The target is a bacterial thioesterase of the hotdog fold family. Its site is a patch of strands and adjoining loops, with a helix at the edge.

Target sequence: MIWFHKSVQVNDIQPLGKNTIGELIGLEFTEIGPDFLKGRMPVDHRTHQPYGLLHGGASCVLAETLGSVASALVIDQSKFICVGLEINANHIRGVREGFVTGTATPIHIGASTHVWDIRIQDERDKLVCISRLTVAILPKK

The binder is an antibody Fv, starting from: VH: QVQLVQSGAEVKKPGASVKVSCKAFGYTFTDYLIHWVRQAPGQGLEWVGWIRPVSGSTNYAQKFQGRVTMTRDTSISTAYMELSRLRSDDTAVYYCARARTSTGALDIWGQGTMVTVSS VL: DIQMTQSPSSVSASVGDRVTIACRASESVKDFLNWYQQRPGKAPQLLIYAANRLESGVPSRFSGSGSGTDFTLTINSLQPEDFATYYCQQQYTGFITFGGGTKLEIK

Computed backbone of the complex, before any changes:
């Protein structure tokens, strides 16, 4: 288990989406496993690009949110904060409706940086987007 | 083509252990969680737990904590469930099932393994 | 634990009938609710995922509805192969519980 608190549940983190871009686009966390975090978002008018496909930027919002929250769950938040440093994404497959699900898994959990792999899939597990997020870990004042 | 094939029926005495195997065919074994679900004769379905084959990490139902161990061998695409300190009420058909990553729905099921615990 | 209650526990119906099976969660599972069909002597098969999404290859006479705590599986125009036991299953927050099942019998 990679989380700082071993008893963390997905309902403990749902409030993190309140009054954020995630709430506006319907992003929700769906599962915390021992070494992964999942979330999803709808593919509808909130996340469409002009031609009615899932917006690549919306996928980046999902990826950034999952990786950043995952880092926050890993660290001792009484001593550290985490901030997103870099994200990259390759958009593999278009989606017009339904939902997409992202799964964040660790590539590197270091003292000053975390690197997350985020795979975003459609309802049939076809790859929609592959993303990497680098998170800086900073001392809390 | 995509399928899960389980080991054969087992007859055990109370206090013994049983290990059931589940071999995956037709898909990338490490991409999907494997769940274990049991069904006592004439009864409903009961979740036992899951294993993540790529990492070996597990999640067990509270009822089975301390008695169940789930493992896998990725070189032969096989998951295992071992249940120890067997009791007569552990008599059931034990299924393995693949979870779809996006939805968690159990989309492929093994044929089931009957485990009989009798004194 | 989120408890799942199915009703009725059994139902008798004739070919061509419309049947509705209910599933109630002890607390909200949002739309993280799946339905399975189990024919006698066989492993369960996925019918419906995410409350109302039809699995590939499942006939359109099956439908799911509901969200939160109250869910319904509906079978329009029963066929002989539909006489089986049906289970709902929640997977909210990564923990899984099944309903007690509903046995659909030929009248």
């Amino acid at each position: 288990m990679i989380w700082f608190h071993k008893s963390v549940q997905v309902n403990d983190i749902q409030p993190l989406g309140k009054n954020t871009i995630g709430e506006l686009i319907g992003l929700e966390f769906t599962e915390i496993g021992p070494d992964f975090l999942k979330g999803r978002m709808p593919v509808d008018h909130r996340t469409h690009q002009p031609y009615g496909l899932l917006h690549g930027g919306a996928s980046c919002v999902l990826a950034e949110t999952l990786g950043s929250v995952a880092s926050a769950l890993v660290i001792d938040q009484s001593k550290f904060i985490c901030v997103g440093l870099e994200i990259n994404a390759n958009h593999i497959r278009g989606v017009r409706e339904g939902f997409v699900t992202g799964t964040a898994t660790p590539i590197h959990i270091g003292a000053s940086t975390h690197v997350w792999d985020i795979r975003i899939q459609d309802e049939r597990d076809k790859l929609v987007c592959i993303s990497r997020l680098t998170v800086a870990i900073l001392p809390k004042k | 083509q995509v399928q899960l094939v389980q080991s054969g029926a087992e007859v055990k005495k109370p206090g013994a252990s049983v290990k059931v195997s589940c071999k995956a065919f037709g898909y990338t074994f490490t991409d999907y969680l494997i769940h274990w679900v049991r069904q006592a004769p004439g009864q409903g379905l009961e979740w036992v737990g899951w294993i993540r084959p790529v990492s070996g990490s597990t999640n067990y139902a509270q009822k089975f904590q301390g008695r169940v161990t789930m493992t896998r061998d990725t070189s032969i695409s096989t998951a295992y469930m071992e249940l120890s300190r067997l009791r007569s009420d552990d008599t059931a058909v034990y299924y393995c099932a693949r979870a779809r990553t996006s939805t968690g729905a159990l989309d492929i099921w093994g044929q089931g393994t009957m485990v009989t615990v009798s004194s | 634990d989120i408890q799942m209650t199915q009703s009725p526990s059994s139902v008798s119906a004739s070919v061509g009938d419309r049947v509705t099976i209910a599933c109630r969660a002890s607390e909200s599972v949002k739309d993280f609710l799946n339905w399975y069909q189990q024919r006698p002597g066989k492993a369960p098969q996925l019918l419906i995922y995410a409350a109302n999404r039809l699995e590939s290859g499942v006939p359109s006479r099956f439908s799911g509805s509901g969200s939160g705590t109250d869910f319904t599986l509906t079978i329009n125009s029963l066929q002989p192969e539909d006489f089986a036991t049906y289970y709902c299953q929640q997977q909210y927050t990564g923990f899984i519980t099944f309903g007690g099942g509903t046995k659909l019998e030929i009248k």

HC and LC mark residues of the binder's heavy and light chains, numbered sequentially rather than by an antibody scheme. All structures and shifts in binding here come from computation, not measurement. Each design is built on and compared with the reference, the best design so far.

The design with valine in place of HC Thr101, asparagine in place of LC Asp31 and leucine in place of LC Tyr92 is predicted to lose much of its affinity. In the reference, HC Thr101 in CDR-H3 makes backbone hydrogen bonds to target Lys38 and Asp125, LC Asp31 forms a salt bridge with target Arg40, and LC Tyr92 hydrogen-bonds to target Asn11. The variant cannot be placed reliably. Removing the LC charge and hydroxyl may contribute, but no swap is isolated.

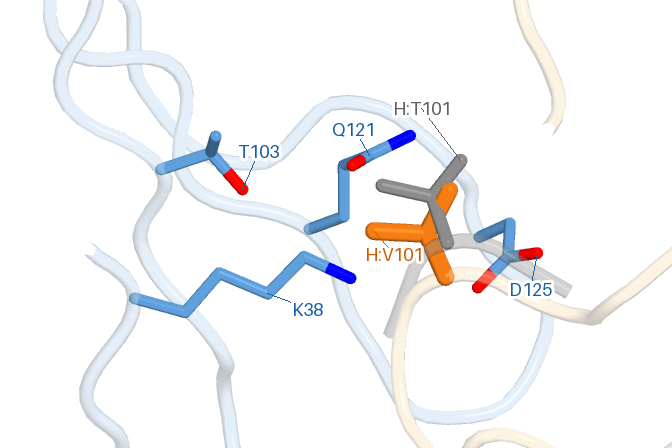
Valine in place of HC Thr101 near target Lys38, Gln121 and Asp125, with the old side chain gray, the new one orange and target residues blue. Each close-up shows one of several predicted models, with close polar atoms joined by dashes; the description keeps to bonds found in a majority of the models.

The form with asparagine in place of HC Tyr32, asparagine in place of HC Ser57 and tyrosine in place of HC Arg100 grips the target more tightly in the model. HC Asn32 hydrogen-bonds to target Asp125, which the old ring only grazed, and HC Asn57 keeps the serine's contacts. HC Tyr100 lies against target Arg124 as well as Asp125, where a neutral ring may be more welcome than another positive charge. Although HC Thr103 leaves target Phe99 and LC Tyr49 loses its hydrogen bond to target Glu123, all three swaps carry forward.

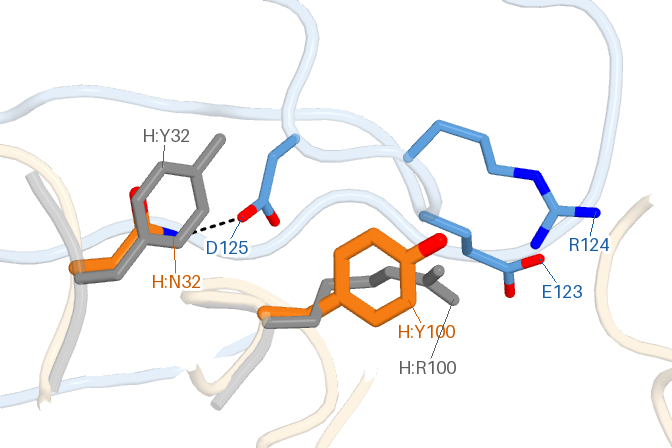
Tyrosine in place of HC Arg100 and asparagine in place of HC Tyr32, near target Glu123, Arg124 and Asp125.

With asparagine in place of LC Thr93, predicted association seems to hold. This CDR-L3 residue still rests on target Val10 and adds a backbone-to-backbone hydrogen bond with target Thr30. The extra bond brings no clear benefit, and the reference stays.

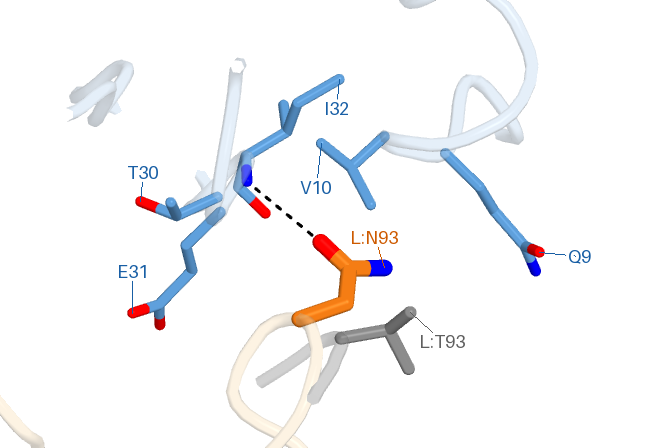
Asparagine in place of LC Thr93, near target Gln9, Val10 and Thr30.

Checked in silico, arginine in place of HC Leu33 looks like a major downgrade. The CDR-H1 leucine has no lasting target contact, and the variant gives no dependable complex, so contacts do not explain the drop. A long, charged side chain may be hard to accommodate among these particular neighbours. The swap is set aside.

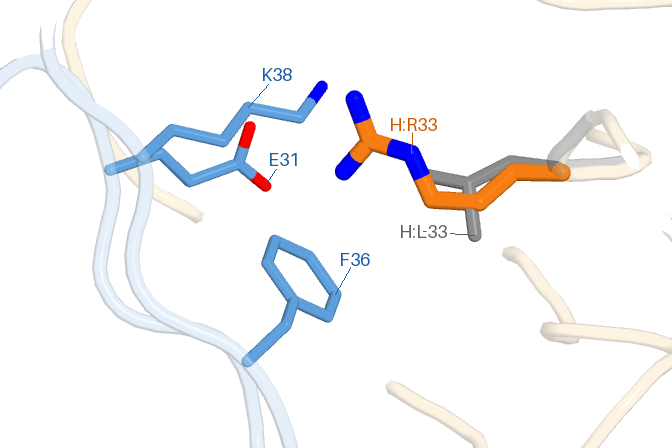
Arginine in place of HC Leu33, overlaid on the reference pose near target Glu31, Phe36 and Lys38.

The design with serine in place of HC Asn57 is expected to gain considerable affinity. Both residues at this CDR-H2 position sit against target Pro34 and hydrogen-bond to target Asp35, while elsewhere LC Tyr49 and LC Leu54 lose their hold on target Arg124. These contacts do not account for the gain, though the smaller serine may fit the target loop with less strain. This return to the starting residue becomes the reference.

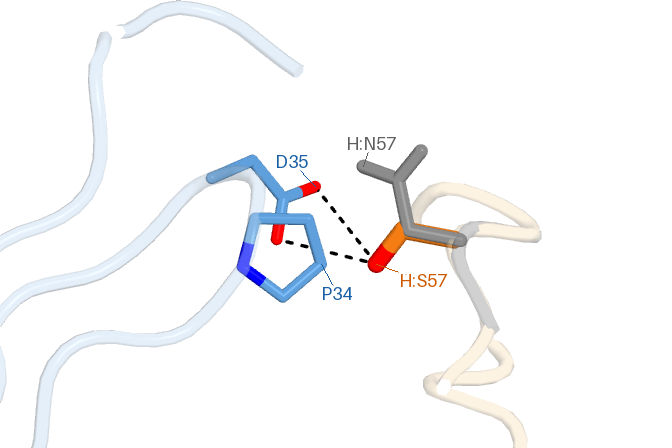
Serine in place of HC Asn57, beside target Pro34 and Asp35.

The form with lysine in place of HC Ala99 and histidine in place of both LC Gln91 and LC Tyr92 has a far looser predicted grip. In the reference, HC Ala99 just reaches target Asp125, LC Gln91 brushes target Glu31, and LC Tyr92 bonds to target Asn11. No trustworthy arrangement emerges for the variant, so crowding by lysine or loss of the tyrosine's bond remains conjecture. None of the swaps is kept.

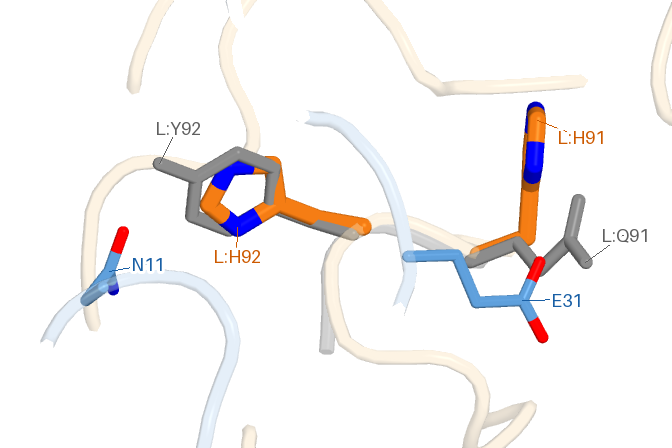
Histidines in place of LC Gln91 and LC Tyr92, overlaid on the reference pose near target Asn11 and Glu31.

With tyrosine in place of HC Ser102 and glutamine in place of both HC Thr103 and LC Tyr92, modelled association seems to deteriorate sharply. HC Ser102 hydrogen-bonds to target Asp125 and to the backbone of target Asp122 and Glu123, whereas HC Thr103 hardly engages. A bulky ring probably cannot occupy the serine's niche, and the bond from LC Tyr92 to target Asn11 is also at risk. The new contacts are unresolved, and the reference stands.

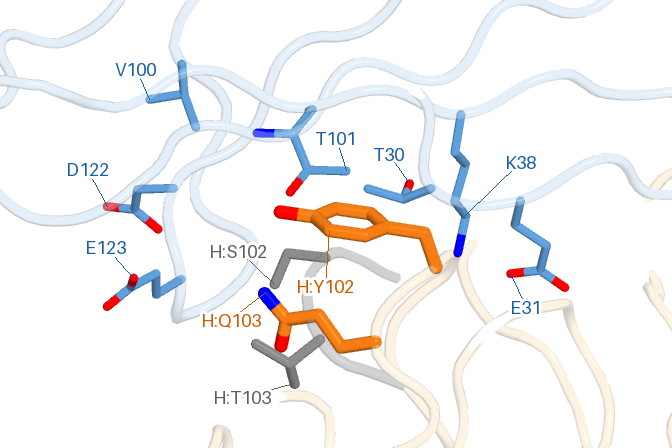
Tyrosine in place of HC Ser102 and glutamine in place of HC Thr103, overlaid on the reference pose near target Lys38, Asp122 and Glu123.

By computation, lysine in place of HC Ser55 looks like a steep downgrade. The CDR-H2 serine hydrogen-bonds to target Asp35. Lysine might seem a natural partner for that acid, but the variant finds no convincing placement, suggesting that a short hydroxyl fits where a long amine does not. Serine stays.

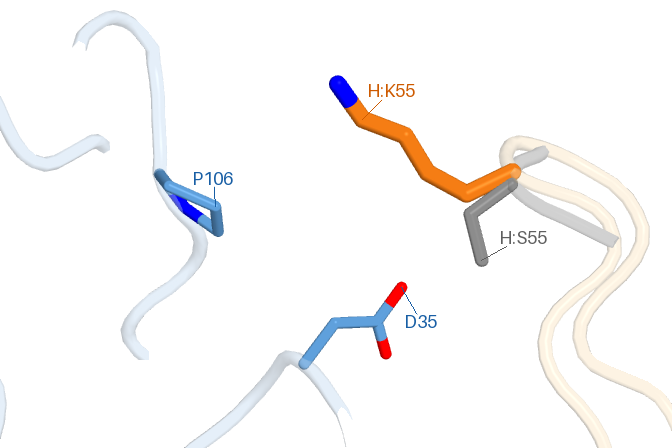
Lysine in place of HC Ser55, overlaid on the reference pose near target Asp35 and Pro106.

The design with tyrosine in place of HC Asn32, arginine in place of HC Leu33 and asparagine in place of LC Thr93 is predicted to gain affinity. HC Tyr32 trades a hydrogen bond to target Asp125 for packing. Unlike the leucine, HC Arg33 forms a salt bridge with target Glu31, despite the nearby positive charge of target Lys38. LC Asn93 replaces a threonine with no stable contact in this reference, hydrogen-bonding to target Gln9, resting on target Val10 and pairing backbones with target Thr30.

All three swaps carry forward. On an earlier reference, the arginine alone is very costly and the asparagine alone is neutral, so their value appears to depend on the surrounding residues.

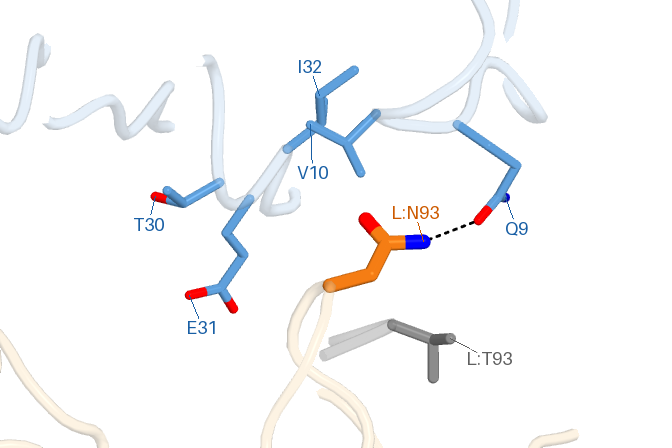
Asparagine in place of LC Thr93, with target Gln9, Val10 and Thr30.

The form with threonine in place of HC Ser55 and asparagine in place of both HC Tyr100 and HC Thr101 is modelled to grip much less tightly. The old residues supply, respectively, a hydrogen bond to target Asp35, packing on target Asp125, and backbone bonds to target Lys38 and Asp125. The variant's binding mode is uncertain, but disturbing CDR-H2 and CDR-H3 together may unseat both. The reference is unchanged.

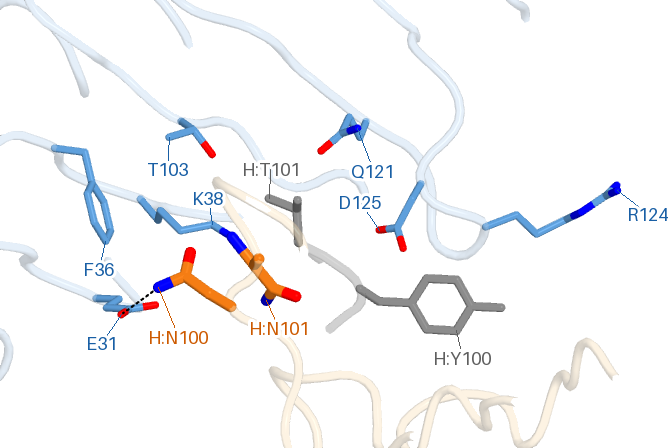
Asparagines in place of HC Tyr100 and HC Thr101, near target Lys38, Arg124 and Asp125.

With threonine in place of HC Arg33, alanine in place of LC Gln91 and serine in place of LC Asn93, computed association seems to weaken. HC Thr33 loses the salt bridge to target Glu31, and LC Ala91 gives up a faint touch on the same residue. LC Ser93 only skims the surface, without the asparagine's bonds to target Gln9 and Thr30. The shorter side chains probably lack reach and are not retained.

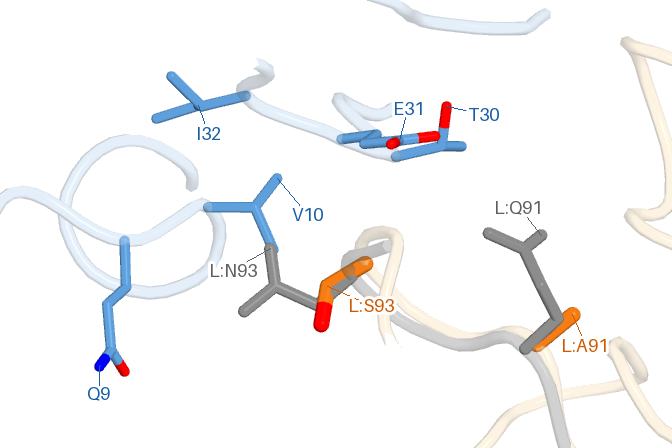
Serine in place of LC Asn93 and alanine in place of LC Gln91, near target Gln9, Thr30 and Glu31.

In silico, combining lysine in place of HC Arg52, arginine in place of HC Ser102 and leucine in place of LC Arg53 looks like a severe downgrade. HC Arg52 forms a salt bridge with target Asp35 and lies on target Phe36, while LC Arg53 pairs with target Glu123. No reliable structure shows the replacements, but leucine cannot form a salt bridge, and arginine is probably too large to reproduce the serine's close hydrogen bonds. The design is dropped.

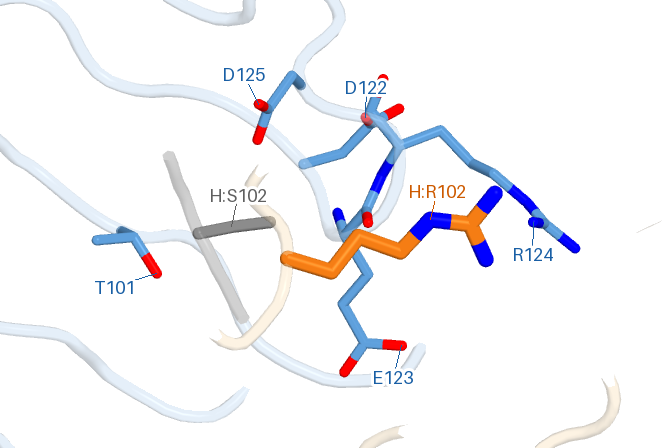
Arginine in place of HC Ser102, overlaid on the reference pose near target Asp122, Glu123 and Asp125.

The design with leucine in place of HC Thr58, glutamate in place of LC Tyr49 and aspartate in place of LC Glu55 is expected to lose a great deal of affinity. HC Thr58 grazes target Pro34, and framework residue LC Tyr49 grazes target Arg124, the salt-bridge partner of LC Glu55. The variant's position is unclear. Aspartate may fall short of that arginine, and the added glutamate may be repelled by nearby target acids. The reference remains.

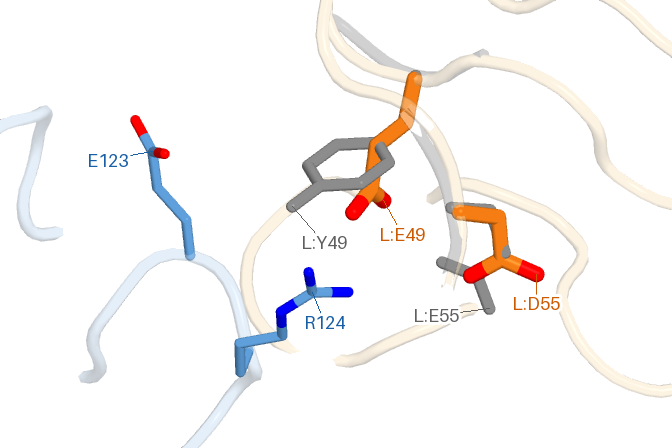
Glutamate in place of LC Tyr49 and aspartate in place of LC Glu55, overlaid on the reference pose near target Glu123 and Arg124.

The form with lysine in place of HC Arg33, proline in place of LC Asn93 and lysine in place of LC Gly94 has a looser predicted grip. HC Lys33 keeps the bridge to target Glu31 and adds packing on target Phe36, and LC Tyr92 gains contact with target Thr30. However, LC Pro93, which has no hydrogen-bond donor, retains only the packing on target Val10, and LC Lys94 finds no steady partner. The lost bonds may outweigh the gains, and the swaps are left behind.

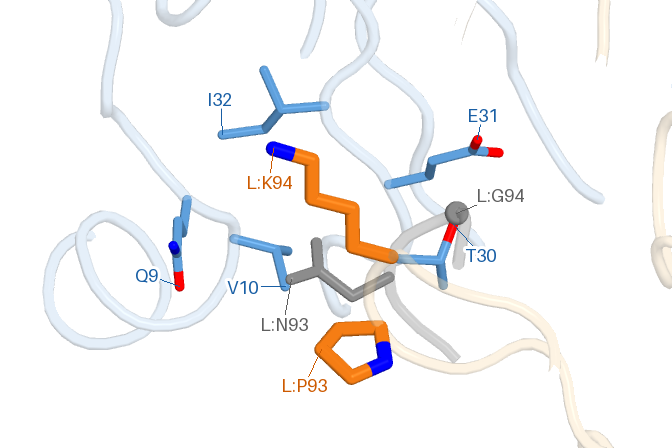
Proline in place of LC Asn93 and lysine in place of LC Gly94, near target Gln9, Val10 and Thr30.

With tyrosine in place of HC Arg33, arginine in place of HC Tyr100 and asparagine in place of LC Asp31, predicted association seems to deteriorate greatly. HC Tyr33 exchanges the bridge to target Glu31 for a hydrogen bond to target Lys38, and LC Asn31 reduces the bridge with target Arg40 to a hydrogen bond. HC Arg100 still touches target Asp125 but brings like charge against target Arg124. HC Trp50 also leaves target Pro34, while HC Thr103 meets target Glu123. Poorer charge matching is a plausible cause, and the reference holds.

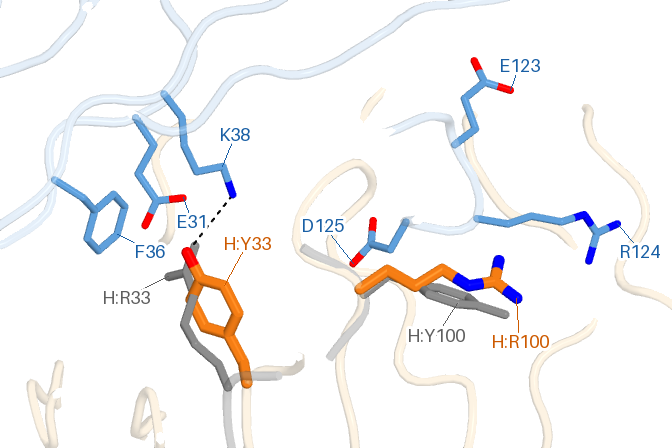
Tyrosine in place of HC Arg33 and arginine in place of HC Tyr100, near target Glu31, Lys38 and Arg124.

Computed on the current reference, lysine in place of HC Ser55 looks like a large downgrade. The lysine scarcely contacts target Asp35, and the serine's hydrogen bond is gone. Both backgrounds thus suggest that fit matters more here than opposite charge, and serine is kept.

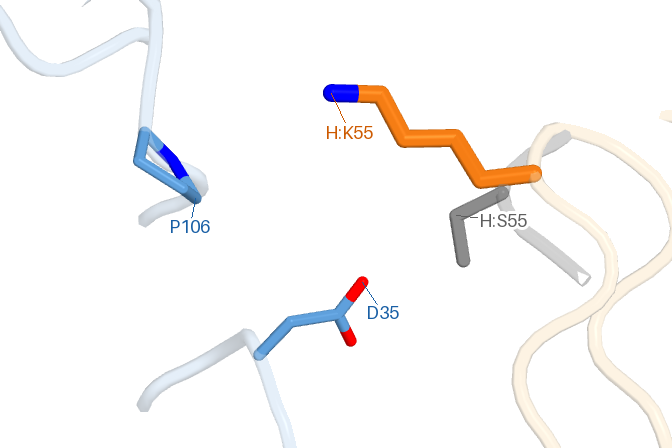
Lysine in place of HC Ser55, near target Asp35 and Pro106.

The best design overall differs from the start by arginine in place of HC Leu33, tyrosine in place of HC Arg100 and asparagine in place of LC Thr93, and it is predicted to bind far better.

Its sequence is: VH: QVQLVQSGAEVKKPGASVKVSCKAFGYTFTDYRIHWVRQAPGQGLEWVGWIRPVSGSTNYAQKFQGRVTMTRDTSISTAYMELSRLRSDDTAVYYCARAYTSTGALDIWGQGTMVTVSS VL: DIQMTQSPSSVSASVGDRVTIACRASESVKDFLNWYQQRPGKAPQLLIYAANRLESGVPSRFSGSGSGTDFTLTINSLQPEDFATYYCQQQYNGFITFGGGTKLEIK

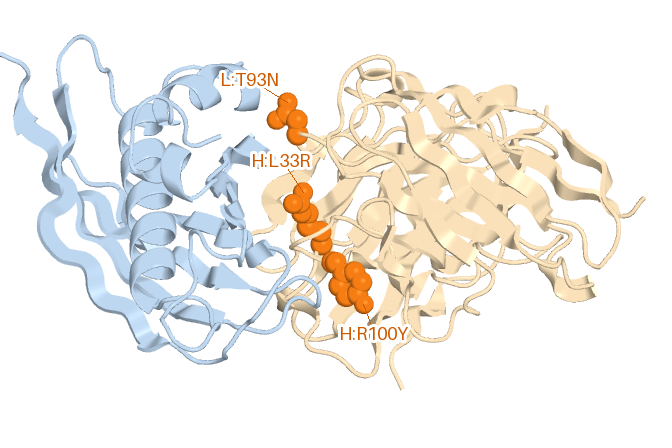
The final complex, with the target pale blue, the binder pale orange and side chains that differ from the start as orange spheres.

The predictions favor small hydroxyl side chains against the target's acidic loops: HC Ser55 and HC Ser57 at target Asp35, and HC Ser102 at target Asp122 to Asp125, supported by the backbone of HC Thr101. Aromatic rings provide packing, with HC Trp50 on target Pro34 and Phe36, HC Tyr32 and HC Tyr100 on target Asp125, and LC Phe32 on target Thr30 and Arg40. LC Tyr92 and LC Asn93 add hydrogen bonds around target Val10.

The favored design also matches charges. HC Arg33, HC Arg52, LC Lys30 and LC Arg53 meet target Glu31, Asp35, Glu28 and Glu123, respectively, while LC Asp31 and LC Glu55 meet target Arg40 and Arg124. The models argue against enlarging the contact serines, removing salt bridges or placing positive charge beside target Arg124. Much of that evidence comes from combined swaps, and HC Arg33 is favored only alongside other changes.